Design review of a minibinder against Rheinheimera PCu(A)C

The binder covers a group of strands and adjoining loops on the copper chaperone PCu(A)C from Rheinheimera, a surface that mixes methionines, prolines and histidines with several arginines.

Target sequence: MLRFFAALLMLSCAMSVNAEPAFSAQESQIRQPMPGRTVTAGYLILHNHSSEMATLVAASSSQFARVELHQHTHKDGMMRMEQISEINIDAGGSVAFEPGGLHLMLFEPKDKLEIGQQIPLTLEFADGQQLALTVPVVATPKR

Starting binder, 76 residues: QTYELYLPSEYYDEDIVNIFFNAMDELYRLRKEGASEEEIEKIFEEILEYLKDYLDPDELEELAEEFKMQIAEEFQ

Predicted complex (target, then binder):
Amino acid sequence: MLRFFAALLMLSCAMSVNAEPAFSAQESQIRQPMPGRTVTAGYLILHNHSSEMATLVAASSSQFARVELHQHTHKDGMMRMEQISEINIDAGGSVAFEPGGLHLMLFEPKDKLEIGQQIPLTLEFADGQQLALTVPVVATPKR
Amino acid sequence: QTYELYLPSEYYDEDIVNIFFNAMDELYRLRKEGASEEEIEKIFEEILEYLKDYLDPDELEELAEEFKMQIAEEFQ
């Protein structure tokens, strides 16, 4: 009586996932470190195209020993820089990393960084998603 | 890991402030790793030389005085 297992082939996987990426970045850049120094800053605008809030929890690059999330704050004529552990991005929203605000702090480059060099950078989100970027090294603007 | 800088923000743009904070962070980490006062002073002079391309002489002198005060406190 049990021969009716039409093996309905459930193949397979879902191929039709042509959706746009959940995340993107624009205006990404890594500042060239001062000569002889081993710390620099990175900036970008991070977009969450998904319908749910996202939480950025880490950044990494194979060209640096460590990357940290930081923010500047201003209080009573004092500038402060603080390491932070996460950044929330509203559904359909964006967060800007910019001088005087949020930034990546990048430590100990593996090699000298030259203007125009393209650096791999990976952003990691709390749900395990990742955004892989290629980010140019640029000069700090002179006044 | 919190760094504080007493500079009037209207005198410096945020890119220069970032360079200063990055430099201070590196100096503090080197000090904790055992760098001598002489090593720190040498790095400080290299930072000042770099900043000559970004700051006018009066701004650079003010920043240099702030550096010296914070470094002196670190080596107390």

All structures and outcomes here are predictions from a model, and none has been checked by experiment. Each trial mutates the baseline, meaning the best design so far, and is compared with it.

1. D15Y+I47E changes two binder helices. D15, in helix 1, forms a salt bridge with target R31 and touches P99 and T140, while I47, in helix 2, rests on target M34 and R37. The model's output is severely impaired binding, and the baseline stays. The variant cannot be placed reliably on the target. Losing a charge pair or putting a charge against methionine could each be costly, but the trial does not separate them.

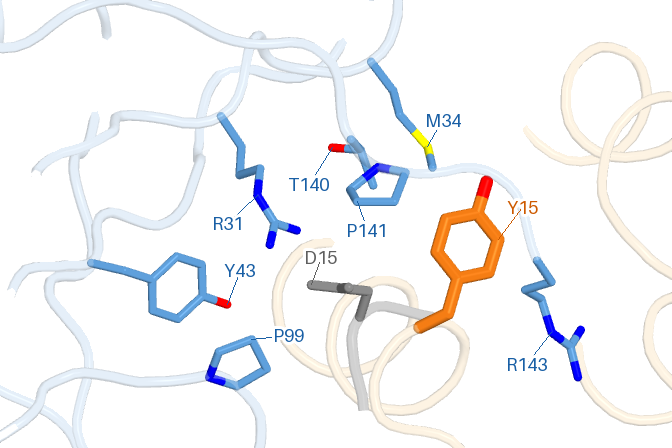
D15Y near target R31, P99 and T140, with the old side chain in gray, the new one in orange and target residues in blue. Throughout, dashed lines are the polar contacts of just the one model drawn; only those that persist from model to model count as bonds in the text.

2. E14D+D53L alters binder E14, a loop residue against target P99 and G100, and D53, a helix 2 residue that grazes target K142. The pair likely makes the binder neither tighter nor looser, and is not kept. D14 touches the same residues as before and L53 finds no lasting partner, which may explain the similar result.

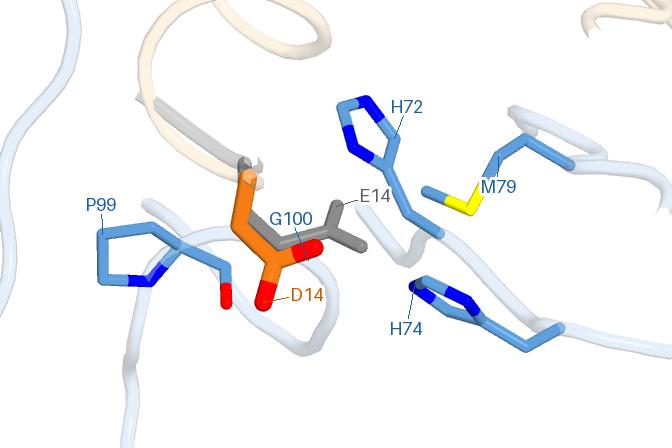
E14D beside target P99 and G100.

3. E14D alone shortens the acidic side chain lying against target P99 and G100. It is expected to leave affinity about the same, and the baseline stays. Both contacts persist, so in this pose the extra methylene of glutamate appears to add little.

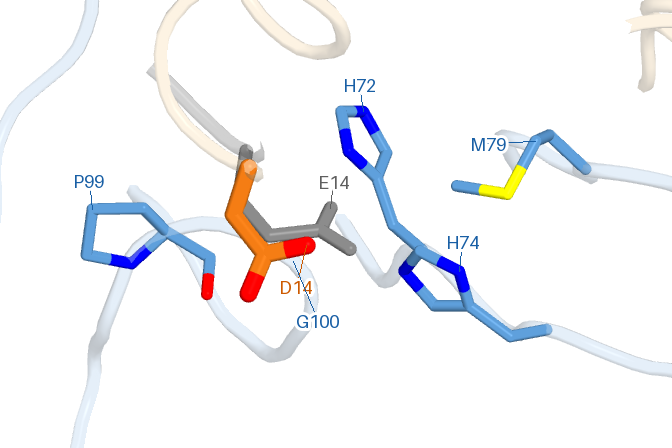
E14D with target H72, H74, M79, P99 and G100.

4. I19L changes a helix 1 residue that sits against target M34 and T140. The variant's affinity is estimated to be higher than the baseline's, and it becomes the new baseline. L19 has the same partners, while binder V17 gains a contact with target H72. Leucine branches farther from the backbone and favors helices more than isoleucine does, so a better fit or a steadier helix is plausible.

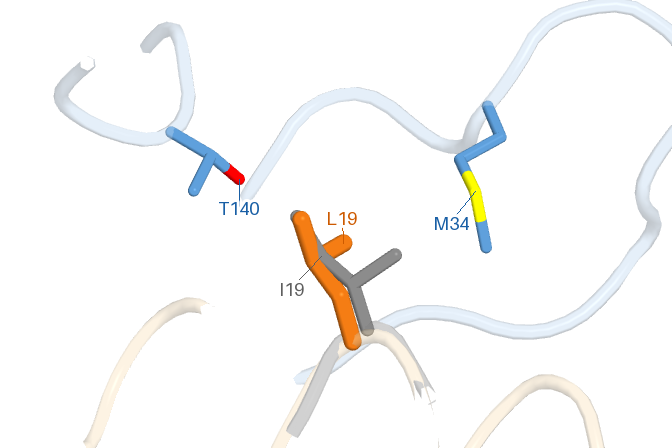
I19L next to target M34 and T140.

5. D15M+A23K makes two changes in helix 1. In this baseline D15 pairs with target R31 and touches P99 and P141, and A23 just reaches target M34. The model predicts greatly impaired binding, so both are dropped. No dependable pose emerges. Methionine cannot form the salt bridge, and lysine brings bulk and charge near a nonpolar side chain, so either could be responsible.

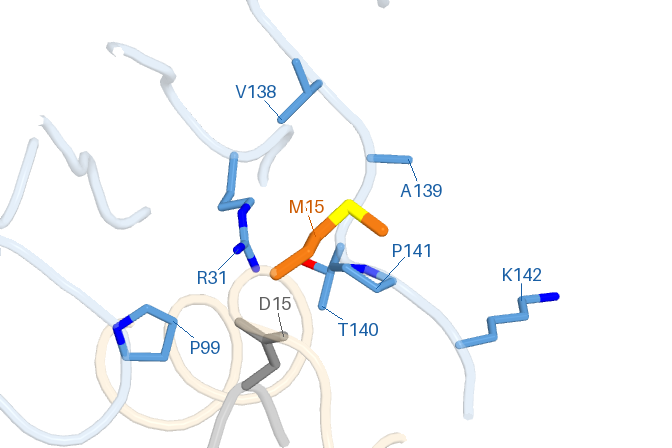
D15M, with the variant overlaid on the earlier pose, near target R31, P99 and P141.

6. D15F puts an aromatic ring in place of the aspartate that meets target R31, P99 and P141. It likely makes the binder looser and is not kept. F15 touches only target T140, and binder Y12 picks up target H74 and M79. These new contacts apparently fail to make up for the aspartate's fit against R31.

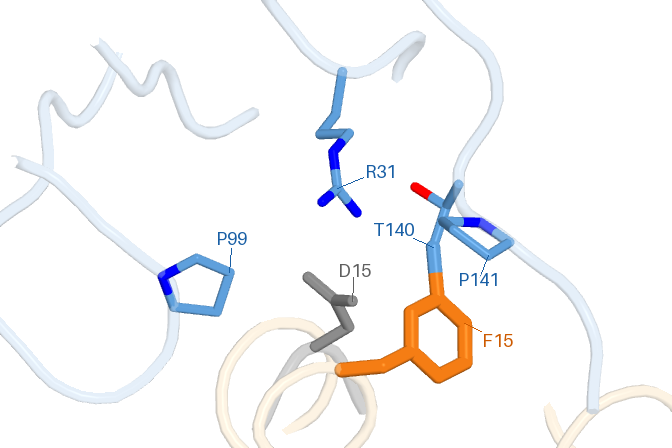
D15F among target R31, P99, T140 and P141.

7. Y3H lies in the binder's N-terminal loop, where the tyrosine only brushes target M79, R80 and M81. Affinity is expected to stay about level, and the baseline is unchanged. H3 makes no persistent contact, suggesting that neither ring contributes much.

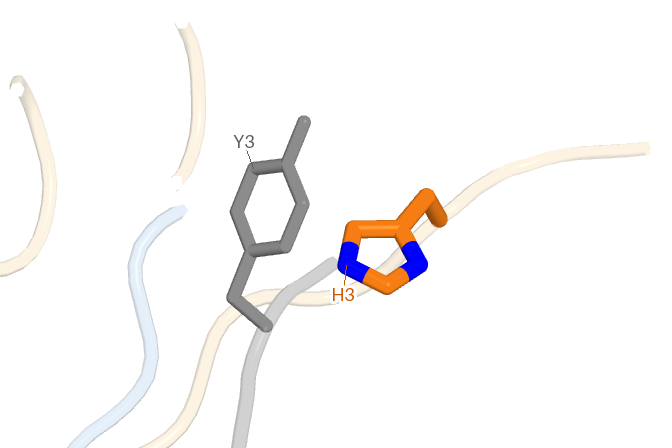
Y3H, with the old binder overlaid on the new pose and no target residue near enough to draw.

8. F21I+Y54E replaces two aromatic residues. F21, in helix 1, lies across target H72, M79, R80 and M81. Y54, in helix 2, touches target T140, P141 and K142 and hydrogen-bonds to the T140 backbone. Affinity is estimated to be far below the baseline's, and the pair is dropped. The model finds no convincing placement. Both rings cover broad patches that a smaller or charged side chain probably cannot fill, though their separate roles are unresolved.

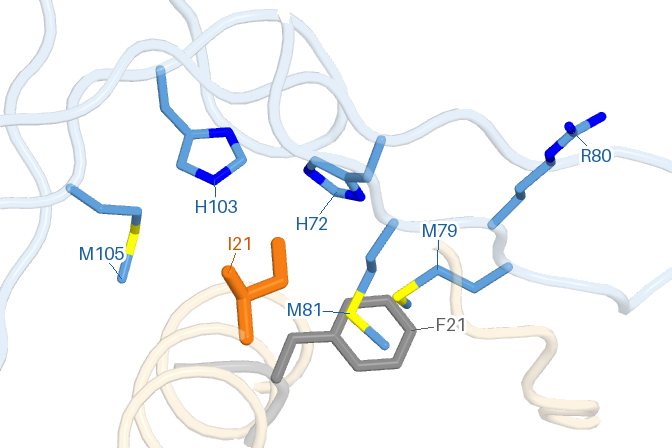
F21I facing target H72, M79, R80 and M81.

9. N18M+E33R changes two helix 1 residues: N18 hydrogen-bonds to target Y43, and E33 has no regular partner. The model predicts improved binding, and both mutations join I19L in the baseline. M18 nestles against target A41, H72 and H103, and R33 forms a salt bridge with target E108. The gain could come from the flexible nonpolar side chain, the new charge pair or both.

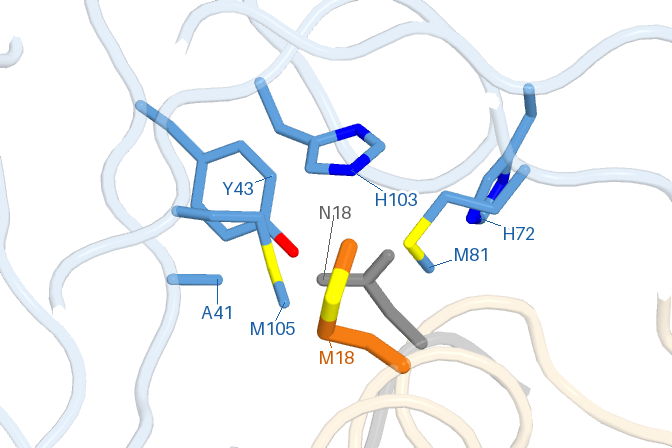
N18M near target A41, Y43, H72 and H103.

10. D15Y, now alone, replaces the aspartate that pairs with target R31 beside P99 and P141. It likely loosens binding, and the baseline stays. The binder shifts, with Y15 touching target P33 and T40 and hydrogen-bonding to the M34 backbone. Binder D13 takes over the bridge to R31, but M18 loses target H103 and L19 loses target T140. The ring seems too large for the aspartate's site.

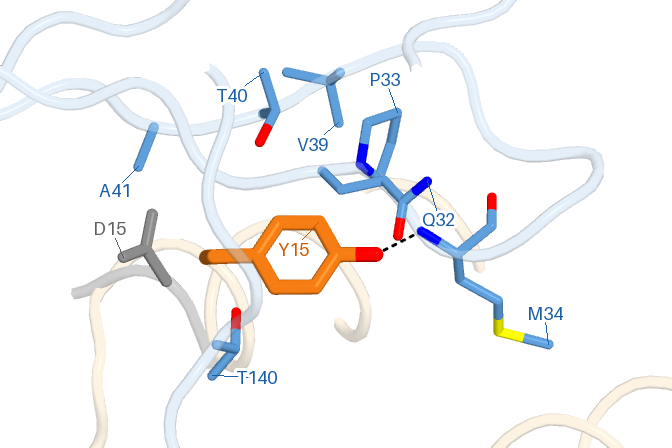
D15Y, with the old binder overlaid on the new pose, near target P33, M34 and T40.

11. Q1S shortens the binder's first residue, which lightly touches target E82 and Q83. It is expected to leave affinity essentially intact and is not carried forward. S1 makes only glancing contacts with target H70, M81, E82 and Q83, as might be expected of a mobile chain end.

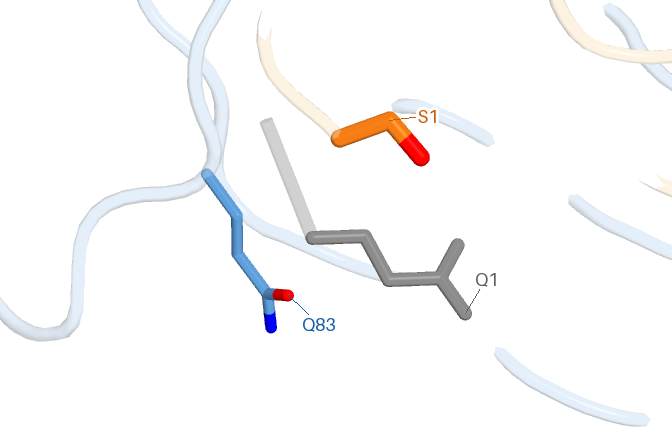
Q1S beside target Q83.

12. L7F enlarges a binder loop residue that skims target G77 and M79. The variant's affinity is estimated to be close to the baseline's, so leucine stays. F7 rests on M79 and forms a backbone hydrogen bond with G77. That bond needs no particular side chain, and the ring seems to add little.

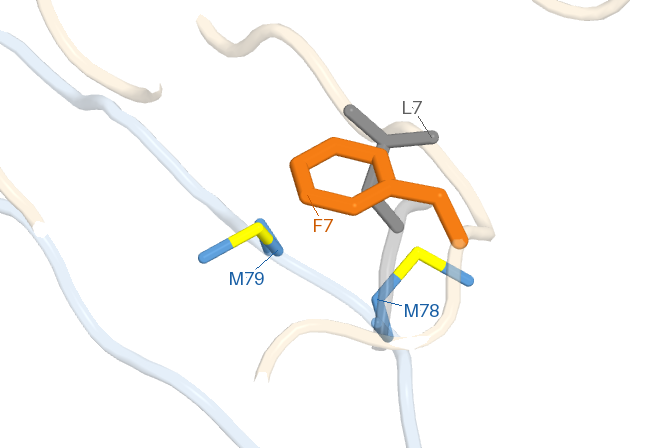
L7F alongside target M78 and M79.

13. Y3M+L7V changes the same loop, where Y3 now shares a backbone hydrogen bond with target M81 and L7 skims target G77 and M79. The model's output is roughly unaltered binding, and neither mutation is kept. M3 retains the bond to M81, and V7 makes a backbone bond to G77. This stretch appears to hold on largely through its main chain.

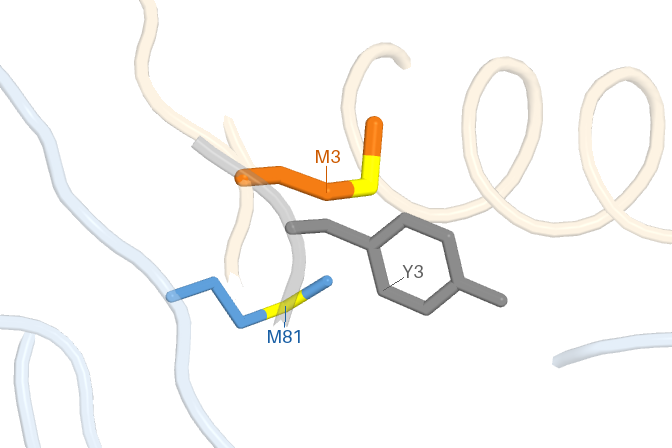
Y3M next to target M81.

14. M18Y replaces the helix 1 methionine lying against target A41, H72 and H103. It likely gives a looser binder, so methionine stays. Y18 touches target R31 and A41 but neither histidine, and binder Y54 loses its hydrogen bond to the target T140 backbone. A rigid ring probably follows this surface less well than a flexible chain.

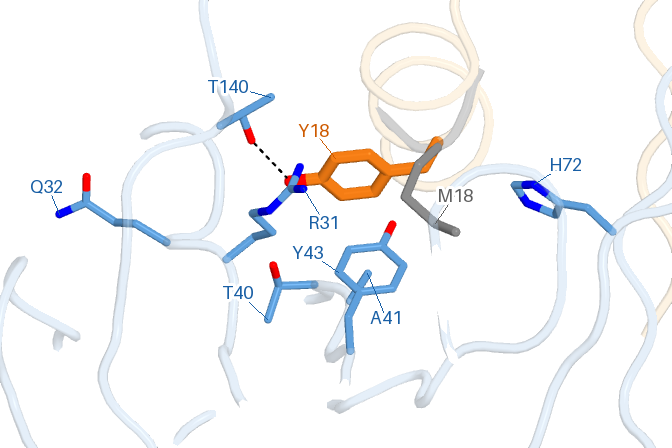
M18Y among target R31, A41, Y43 and H72.

15. E14D returns on a baseline carrying I19L+N18M+E33R, with E14 still against target P99 and G100. Here it is expected to raise affinity greatly, and it enters the baseline. The pose shifts and D14 forms a salt bridge with target R143. Binder Y12 gains target H74, while M18 gains target M79 and G100 and gives up H103. Since the same mutation makes little difference in trial 3, its benefit probably depends on the intervening mutations permitting this pose.

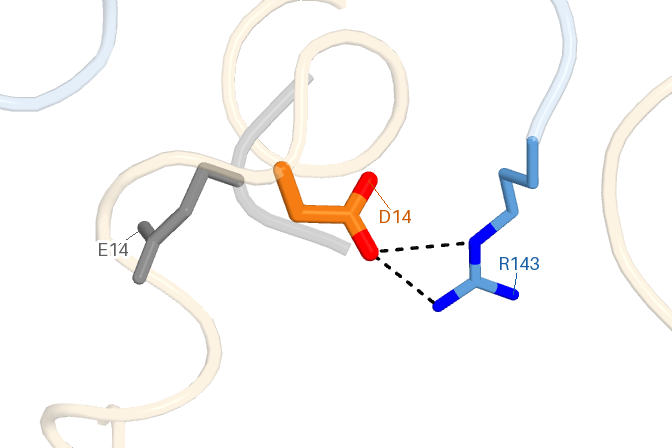
E14D, with the old binder overlaid on the new pose, beside target R143.

16. D15E lengthens the helix 1 acid that pairs with target R31 and touches P141. Affinity is estimated to be far lower than the baseline's, and aspartate stays. E15 keeps the salt bridge and touches target P99, but binder L7, Y12 and M18 lose their contacts with target G77, H74 and M79, respectively. Charge alone seems insufficient here, and the added length may disturb the neighboring contacts.

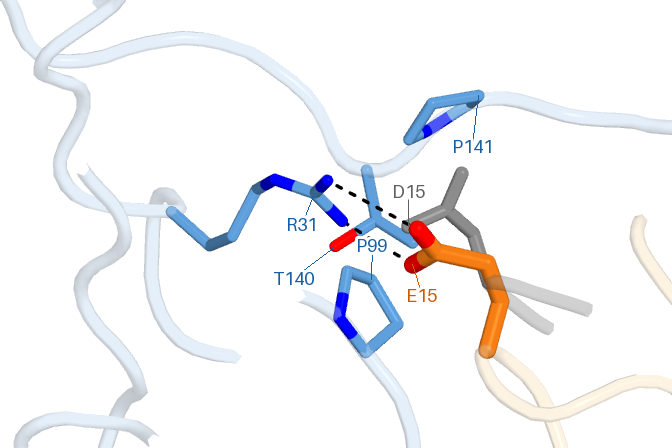
D15E with target R31, P99, T140 and P141.

17. E26D shortens the helix 1 acid that bridges to target R37 and rests on V39. The model predicts severely impaired binding, and glutamate stays. D26 touches R37 and hydrogen-bonds to target T38, but the salt bridge is gone. The binder shifts, and its M18 leaves target M79 and P99. Glutamate's reach is probably needed to pair with R37 while the rest of the helix stays seated.

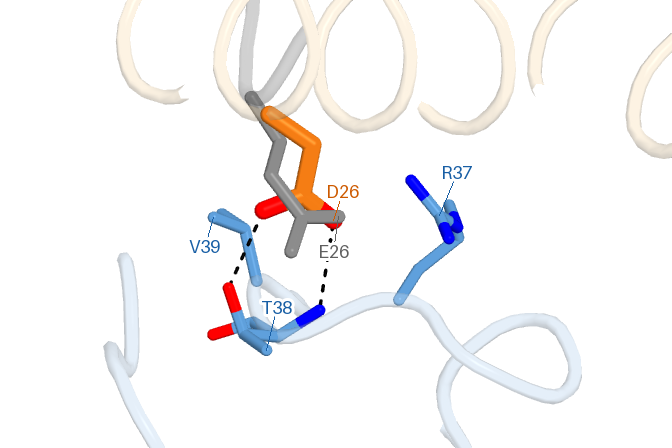
E26D, with the old binder overlaid on the new pose, near target R37, T38 and V39.

18. I43F+E59N changes I43, which lies against target R37 from helix 2, and E59, which pairs with target R143 from helix 3. The pair likely makes the binder much looser and is dropped. In a shifted pose F43 still touches R37, N59 has no stable partner, and binder D14 also loses its bridge to R143. Losing both charge pairs is a plausible cause, though the bulkier F43 may contribute.

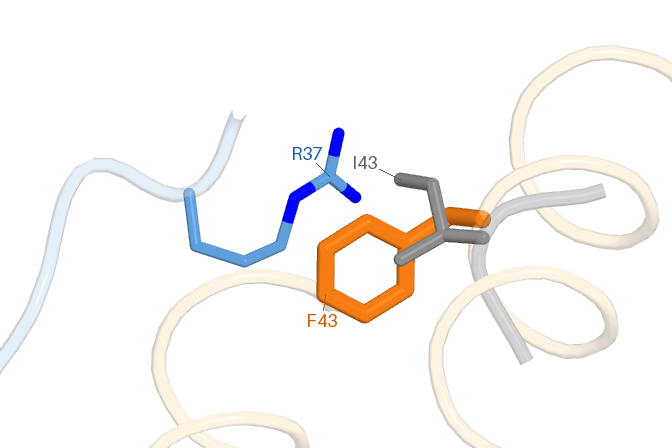
I43F beside target R37.

The best design overall comes from trial 15. It carries E14D+N18M+I19L+E33R and is predicted to bind far better than the starting binder.

Final sequence: QTYELYLPSEYYDDDIVMLFFNAMDELYRLRKRGASEEEIEKIFEEILEYLKDYLDPDELEELAEEFKMQIAEEFQ

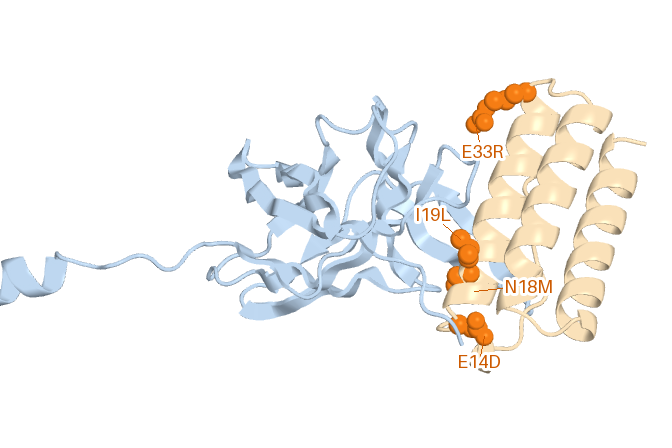
The whole final complex, with the target in pale blue, the binder in pale orange and the side chains that differ from the start as orange spheres.

The predictions favor a binder that meets the target's arginines with acids of a particular length: D15 at target R31, E26 at target R37, and D14, alongside E59, at target R143. Every replacement tried for D15 lowers predicted affinity, even glutamate, and so does shortening E26. Aspartate at position 14 helps only in the later background.

Between these charges, the model prefers nonpolar side chains on helix 1: leucine at 19 against target M34 and T140, and flexible methionine over tyrosine at 18, against target H72 and M79. The benefit of N18M is never separated from that of E33R, whose salt bridge is absent from the final interface. Binder F21, I43, I47, Y54 and E59 all contact the target and are sensible to keep, although each is changed only as part of a pair. The mutations tried at binder positions 1, 3, 7 and 53 make little predicted difference. The changes to avoid are aromatic rings at 15 or 18, a longer acid at 15 and a shorter one at 26.